# Designing a minibinder for an Actinomycetes esterase

Target esterase: MPGITDGLDPELAAAFAAVPKAANGTLLDLSDIPGLRAQMRAAVSTSAPDPRVEIETRHIPREDGTELEVVLYRPAGATQVLPVLLWFHAGAQVLGEDARADDAYHTGLALDLGCVLAAVVYRLAPETPAPGAAEDGYLAYTHLVARAGAYRIDPDRIGLAGASGGGAPAAATALMVRDRNDPRPCLLGLLYPMLDDRLETPSSFEITAEVVLARPDIQLAWAAVLGDRVGKDVHPYAAPGRATDLAGLPDTFVAVAQFDVLRDEGMEFARSLNAAGVPADLHLYARAFHAWDRFAPASALSRAFEQTWRDFLRRNLHRS

Starting binder: MEDMTPEERREYTRRLVEERYKKFKERGNEGNEEILQFLVITFLAAVFGMHVADDVIEKLKRL

The two are predicted to dock like this:
Amino acid sequence: MPGITDGLDPELAAAFAAVPKAANGTLLDLSDIPGLRAQMRAAVSTSAPDPRVEIETRHIPREDGTELEVVLYRPAGATQVLPVLLWFHAGAQVLGEDARADDAYHTGLALDLGCVLAAVVYRLAPETPAPGAAEDGYLAYTHLVARAGAYRIDPDRIGLAGASGGGAPAAATALMVRDRNDPRPCLLGLLYPMLDDRLETPSSFEITAEVVLARPDIQLAWAAVLGDRVGKDVHPYAAPGRATDLAGLPDTFVAVAQFDVLRDEGMEFARSLNAAGVPADLHLYARAFHAWDRFAPASALSRAFEQTWRDFLRRNLHRS
Amino acid sequence: MEDMTPEERREYTRRLVEERYKKFKERGNEGNEEILQFLVITFLAAVFGMHVADDVIEKLKRL
Repeated sequence: MPGITDGLDPELAAAFAAVPKAANGTLLDLSDIPGLRAQMRAAVSTSAPDPRVEIETRHIPREDGTELEVVLYRPAGATQVLPVLLWFHAGAQVLGEDARADDAYHTGLALDLGCVLAAVVYRLAPETPAPGAAEDGYLAYTHLVARAGAYRIDPDRIGLAGASGGGAPAAATALMVRDRNDPRPCLLGLLYPMLDDRLETPSSFEITAEVVLARPDIQLAWAAVLGDRVGKDVHPYAAPGRATDLAGLPDTFVAVAQFDVLRDEGMEFARSLNAAGVPADLHLYARAFHAWDRFAPASALSRAFEQTWRDFLRRNLHRS
Repeated sequence: MEDMTPEERREYTRRLVEERYKKFKERGNEGNEEILQFLVITFLAAVFGMHVADDVIEKLKRL
């Protein structure tokens, strides 16, 4: 199997060549999740809040007595009712313990979109197997709808969006909202999403060298997410790529990268949405690798993706 | 470094990791899993816009 370096966009190839690789030859090695978490906690510290946003942490009780944390980023001085983007972070559903670690990204979205960015600190695998993360997304969504006046937000303009591993709980939350007859979200945004535990797509076999995420790492992530259910039938709330009925989901944006294990499952989800009558944008970024926009934000390809993606969000969050 | 904006600090940290990783490879040290993993994790933190701890940056400078 050829490596991807020769096929990458030149700016992305330069950035990719500079990326340190884990011992297994990929960027990330998921064989020791507790060790990775400990090292990430040790590597980061708290920064001063950006004065352009007001940051508020809310604790929402779950039925079992534990609490869901949601961190809200509201443009400073915005007293009017705003739309909300409910954000589902990357990290293969096993990393991403602290929303405040990604303050700069959350702040940028809130300010650029003119919305409240609501970062869901969803429970992580393996401690909480799927669909626990999706249930957290659903709880956050319904809480915001029910309390919209108190938050100064518009309950008819709450979008759901997730990147990579966060794609699963974002999509599953949309399914739960539909299935439970709650008010429909105004959009679903899926950025190079992890959706399908089966890993039977051509991209999941063919993109094997010099990659950000390798097939074995995705397999390890799904093993953590599913526990005893690996290799068995699982509910679409755990693996949304298994859903056969996508009718009633909101207008959806799907972006995928050419050189990504997850490419084809994202494309298939968009195809299935369209087949079900759901308006779905699908953007395949030729010559890109998984999460290229985070690794090479100044590249022309990353700027083009960011503009297209944020235009979709802006249109749907501000639709009157 | 203490006079840097958060964005300048992240870019500085990213560049420092890249430089140290290049030297790490040139020295033939890829078998040192502890240092490799430190470089990988610090790179991820910087790339994803996180505030990398001061003691981590100081450790980078000494590699």

All structures and effects on binding described here are a prediction model's estimates, not measurements.

## The binder helices and the target loop around Pro20

Should the binder mutations V17F/V40W be avoided? Binder Val17 only grazes target Pro20, while binder Val40 rests against target Pro20, Lys21 and Leu27.

Yes, predicted binding drops sharply. The variant cannot be placed reliably on the target, so its contacts are unknown. Two aromatic rings may need more room than the valines leave.

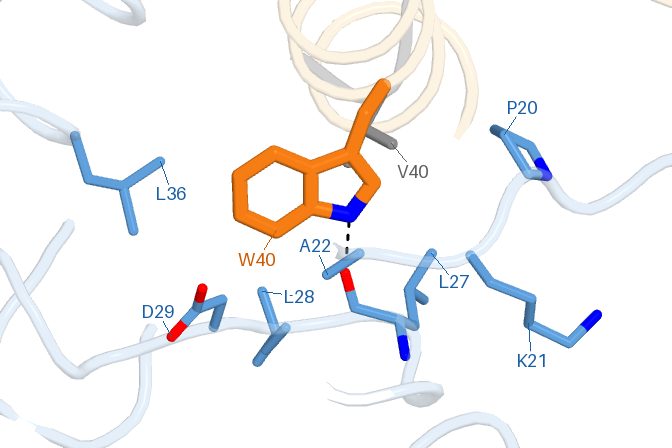
V40W among target Pro20, Lys21, Ala22 and Leu27, with the old side chain gray, the new one orange and target residues blue. The close-ups each come from a single predicted structure, whose polar contacts are dashed; a bond that most other predictions lack is treated as absent in the text.

Would you estimate that E33V/F43Y improves, impairs or maintains binding? In binder helix 2, Glu33 touches target Ala23, and Phe43 lies against target Val19, Pro20 and Phe295.

It is predicted to impair binding greatly, and no trustworthy complex emerges. Tyrosine's hydroxyl may be unwelcome among nonpolar neighbors, although losing the glutamate could also matter.

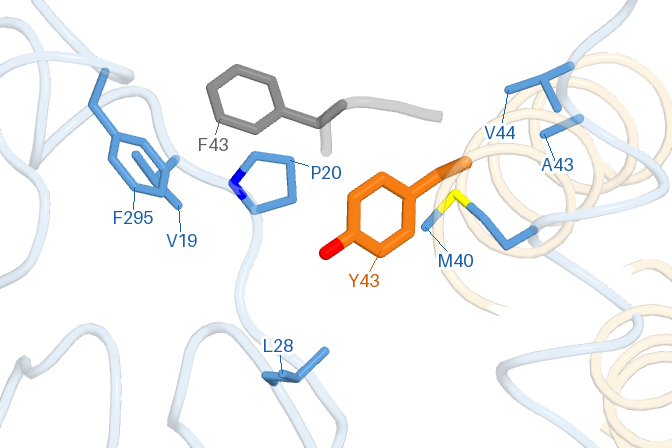
F43Y laid onto the parent's pose, near target Val19, Pro20 and Phe295.

## The binder loop and its neighboring helices

Consider H51T/V56Y. Does it raise, lower or preserve binding? His51, in the binder loop, shares a backbone hydrogen bond with target Ser45 and touches Ser47 nearby. Val56, in binder helix 3, meets target Ala43.

It lowers predicted binding severely, leaving the binder's placement uncertain. Tyrosine may be too bulky, or branched threonine may distort the loop.

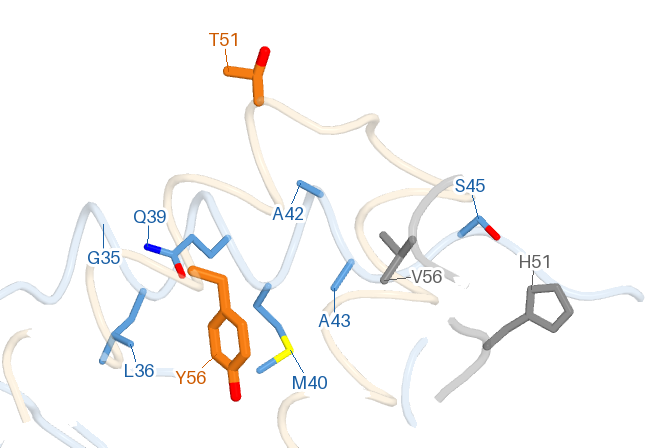
H51T/V56Y laid onto the parent's pose, near target Ala42, Ala43 and Ser45.

If we introduced V56I alone, slightly enlarging the side chain against target Ala43, should we expect improvement?

No, expect no meaningful change; the parent sequence stays. Isoleucine reaches target Ala42 as well as Ala43, while binder Tyr21 loses its hydrogen bond to the backbone of target Lys21. The extra carbon apparently offers little net benefit.

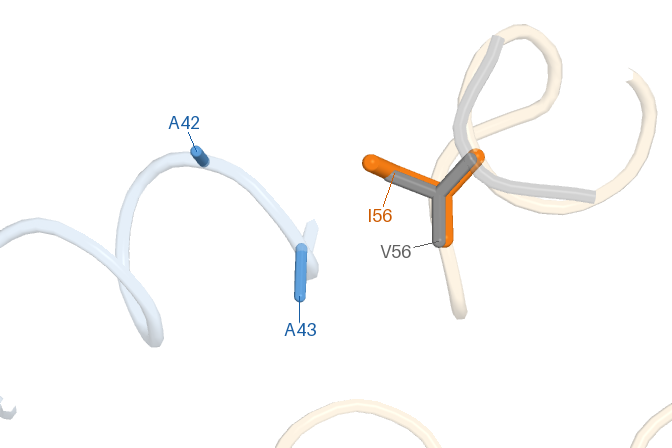
V56I beside target Ala42 and Ala43.

Would ordering V40W alone give a better binder? It replaces the helix 2 valine nestled against target Pro20, Lys21 and Leu27.

No, the prediction is a worse binder. Tryptophan spreads across target Lys21, Ala22, Leu27, Leu28, Asp29 and Leu36, and hydrogen bonds to the Leu27 backbone. However, it leaves target Pro20, binder Tyr21 loses its hydrogen bond, and binder Leu36 parts from target Ala22. The large ring seems to gain contacts at the expense of the surrounding fit.

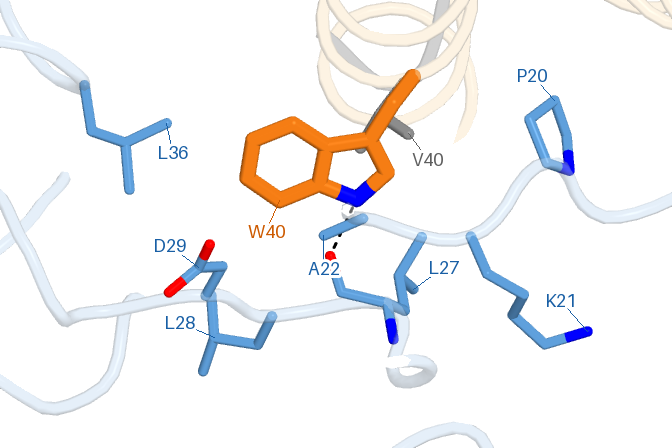
V40W with target Pro20, Lys21, Ala22, Leu27, Leu28, Asp29 and Leu36.

Would dropping R14W/A45W/H51A/A53W from the panel mean missing a better binder? Binder Arg14, His51 and Ala53 hydrogen bond to the target backbone at Phe295, Ser45 and Ala43, respectively. Binder Ala45 brushes target Met40 and Val44.

No, drop it; predicted binding declines steeply. No dependable binding arrangement is found. Three tryptophans, two replacing tiny alanines, plausibly crowd the interface, but no single mutation can be blamed.

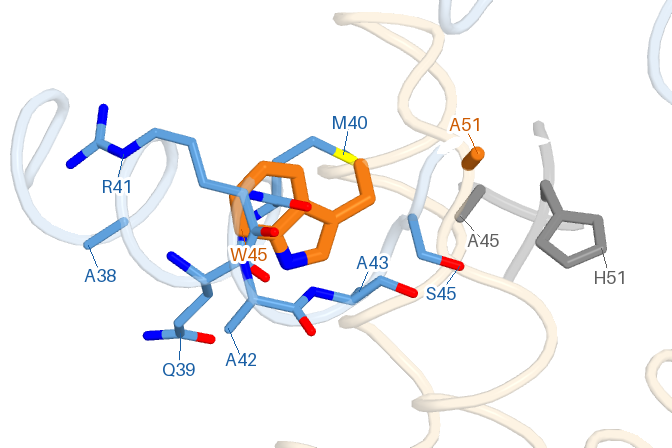
H51A/A45W laid onto the parent's pose, near target Met40, Ala43 and Ser45.

## Around target Arg294 and Phe295

Should R14W/L36D be avoided? Arg14, in binder helix 1, bonds to the backbone of target Phe295. Leu36, in binder helix 2, leans on target Lys21 and Ala22.

Yes, modelled binding drops. Tryptophan merely skims target Phe295 and Pro297, and aspartate holds no lasting contact. Binder Leu44 gains contact with target Leu28, but this apparently cannot make up for the lost hydrogen bond and nonpolar packing.

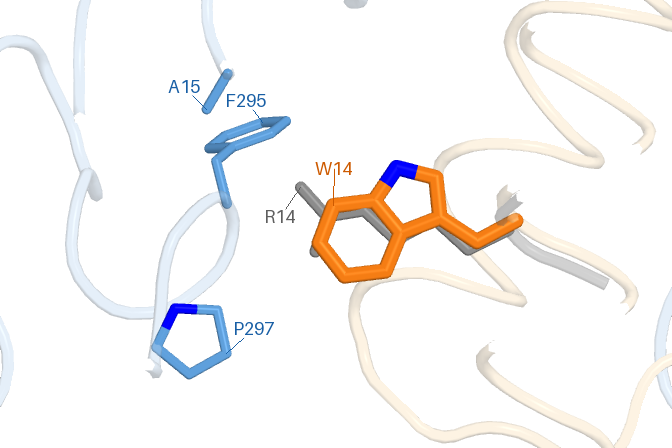
R14W near target Ala15, Phe295 and Pro297.

What is your estimate for R14M, which gives up that same hydrogen bond to target Phe295: is binding improved, impaired or maintained?

Improved, according to the prediction, and R14M joins the parent sequence. Methionine settles against target Phe295, suggesting that a flexible nonpolar chain suits this aromatic neighbor. Other adjustments may contribute: binder Pro6 meets target Ala104, and binder Arg10 bonds to the backbone of target Arg294 despite their like charges. Binder Phe48 stops packing against that arginine.

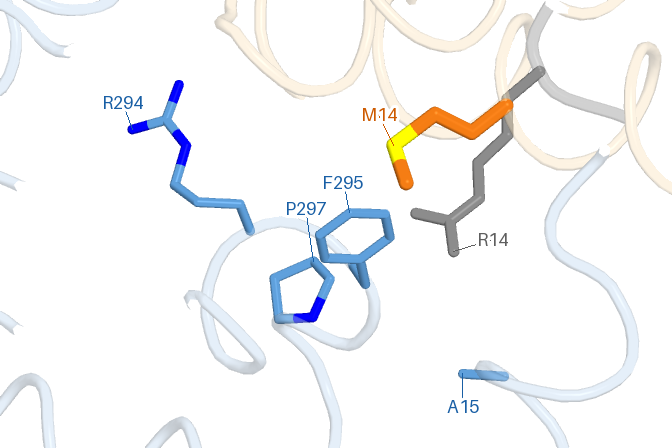
R14M near target Ala15, Arg294, Phe295 and Pro297.

Consider V47L/A53S. Does it raise, lower or preserve binding? Val47, in binder helix 2, touches target Phe295 and bonds through its backbone to target Arg294. Binder Ala53 pairs backbones with target Ala43 and touches target Val44.

It raises predicted binding, and both mutations are carried forward. Leucine keeps valine's contacts and adds packing against target Arg294, while serine preserves alanine's. The backbone bond to target Ala101 passes from binder His51 to Met50, and binder Phe48 loses its bond to target Arg294. Leucine's longer reach could explain the gain, though it is not tested alone.

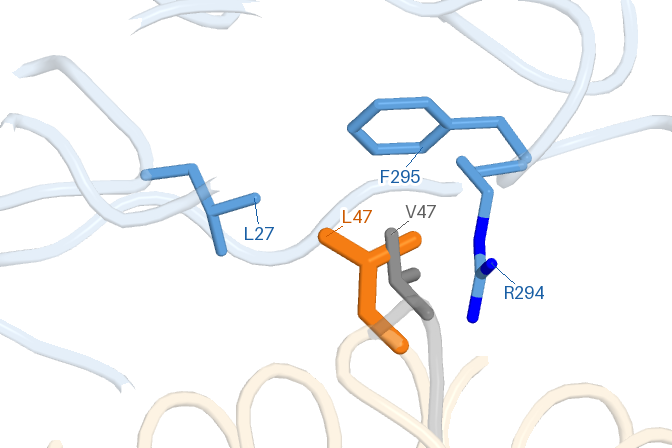
V47L beside target Leu27, Arg294 and Phe295.

## The nonpolar face of binder helix 2

If we introduced F43K/A45V, should we expect the binder to improve? Binder Phe43 now sits among target Val19, Pro20, Leu27 and Phe295, while binder Ala45 lightly touches target Met40 and Val44.

No, expect a large decline. The binder shifts, with valine against target Val44. Lysine bonds to the backbone of target Ala18 but retains only Pro20 among the ring's partners. A charged chain is probably a poor substitute for a ring that spans this hydrophobic patch.

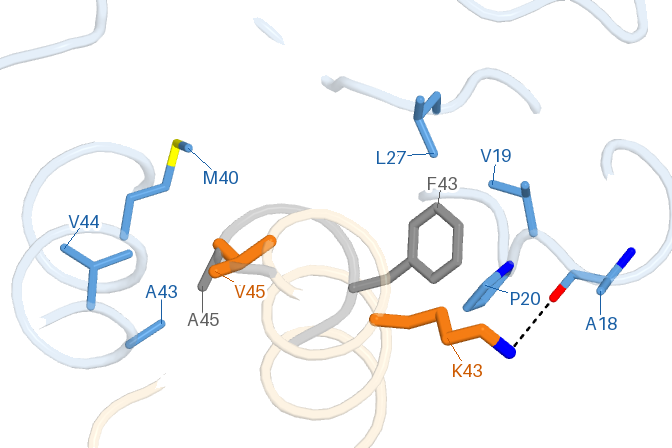
F43K/A45V with target Ala18, Val19, Pro20, Leu27 and Val44.

Would ordering R15I/L36W/F43H/L47F give a better binder than the parent sequence? Binder Arg15 bonds to the backbone of target Phe295, and binder Leu36 grazes target Lys21 through Ala23. Binder Phe43 occupies its hydrophobic patch, and binder Leu47 contacts target Arg294 and Phe295.

No, it is predicted to be much worse. Isoleucine has no steady partner, tryptophan bonds to the backbone of target Lys21, and histidine holds only target Pro20. The new phenylalanine leaves target Arg294 and lies against target Ala18, Val19 and Phe295. Reduced packing at binder position 43 is again a suspect, although four mutations blur the cause.

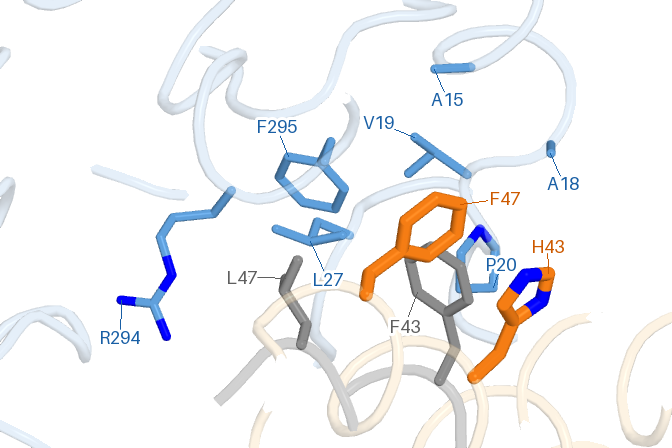
L47F/F43H among target Ala18, Val19, Pro20, Arg294 and Phe295.

## Binder helix 2 and its adjoining loops

Would leaving out E18P/I41N/M50Y/V52F mean missing a better binder? Binder Glu18 touches target Ala18, and binder Ile41 rests on target Gln39 and Met40. In the binder loop, Met50 contacts target Met40, Val44 and Ala101, while Val52 skims target Ala43 and Val44.

No, leave it out; computed binding declines. Proline still touches target Ala18, and phenylalanine meets target Ala43. Asparagine bonds to target Gln39 but leaves Met40, and tyrosine lacks the backbone bond to target Ala101. Those losses may be responsible, as may proline's tendency to disrupt helices.

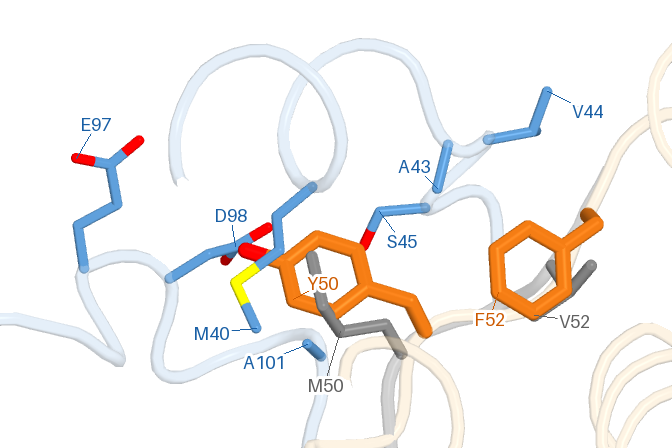
M50Y/V52F near target Met40, Ala43, Val44 and Ala101.

Should F48H/M50Q/V56A/K59F be avoided? Binder Phe48 lies against target Met40, Gly91 and Leu95, and binder Met50 against target Met40, Val44 and Ala101. In binder helix 3, Val56 touches target Ala43, while Lys59 has no steady target partner.

No, it boosts predicted binding, and all four mutations enter the parent sequence. The binder repositions. Histidine packs against target Arg294 and hydrogen bonds to its backbone, while glutamine bonds to target Asp102 and still touches Val44 and Ala101. Alanine retains target Ala43, and phenylalanine makes no lasting contact.

Binder Tyr21, Glu34 and Gln37 also gain hydrogen bonds to target Lys21, Gln39 and Asp29, respectively, while binder Arg10 and Glu11 lose contacts. The new polar pairings plausibly favor this placement, but the credit belongs to the set.

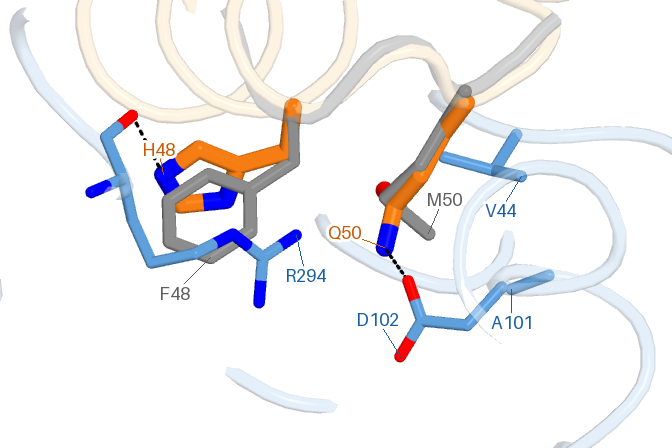
F48H/M50Q with target Val44, Ala101, Asp102 and Arg294, the old binder laid onto the new pose.

Would you estimate that L39N improves, impairs or maintains binding? Leu39, in binder helix 2, only just reaches target Pro20.

It is expected to impair binding severely, and the variant has no reliable placement. So faint a contact does not explain the result. Leucine may support the binder's own fold, which polar asparagine, a poorer helix former, could unsettle.

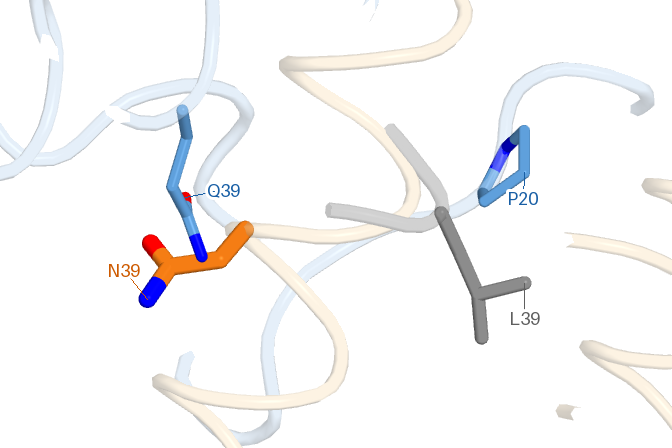
L39N laid onto the parent's pose, near target Pro20 and Gln39.

Consider M4L/R15K/N32D/H48M. Does it raise, lower or preserve binding? Binder Met4, Arg15 and Asn32 have no persistent target contacts, whereas binder His48 bonds to the backbone of target Arg294.

It lowers predicted binding, so the parent sequence stands. The first three positions remain out of steady contact, and the new methionine meets target Leu95 instead of Arg294. The binder shifts, losing the bonds from its Glu34 to target Gln39 and its Gln37 to target Asp29. Removing histidine's hydrogen bond is a plausible cause, though it is not isolated.

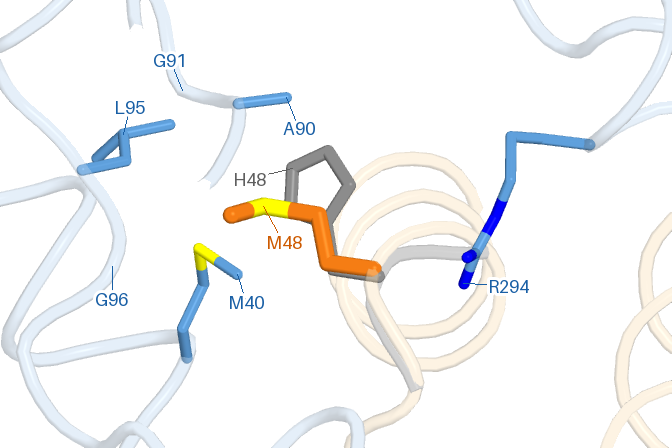
H48M near target Leu95 and Arg294, the old binder laid onto the new pose.

## The whole interface

The best design carries R14M/V47L/F48H/M50Q/A53S/V56A/K59F and is predicted to bind far better than the start, with a confidently modelled interface.

Its sequence: MEDMTPEERREYTMRLVEERYKKFKERGNEGNEEILQFLVITFLAALHGQHVSDDAIEFLKRL

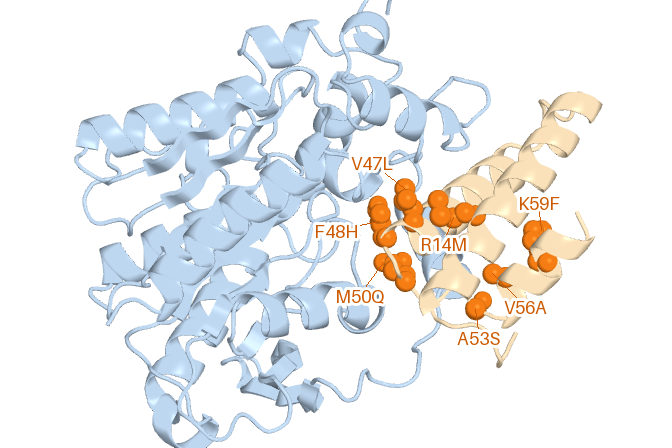
The final complex, with the target pale blue, the binder pale orange and side chains that differ from the start as orange spheres.

The predictions favor a nonpolar face on binder helix 2. Compact Val40 and aromatic Phe43 cover the region around target Pro20, binder Ile41 meets target Leu28, Leu36 and Met40, and binder Leu44 and Leu47 meet target Phe295. Methionine at binder position 14 is the only mutation favored on its own, although it is not among the final interface contacts.

Around that face, the predictions favor hydrogen bonding side chains: binder Tyr21, Gln37 and His48 reach the target backbone, and binder Gln50 reaches target Asp102. Binder positions 51 and 53 pair backbones with target Ser45 and Ala43, and a small aliphatic residue suffices at binder position 56.

They disfavor tryptophan at binder position 40 and asparagine at 39. Less certainly, because those mutations come in combinations, they also disfavor more polar replacements for binder Phe43 and bulky aromatics at 45, 53 and 56.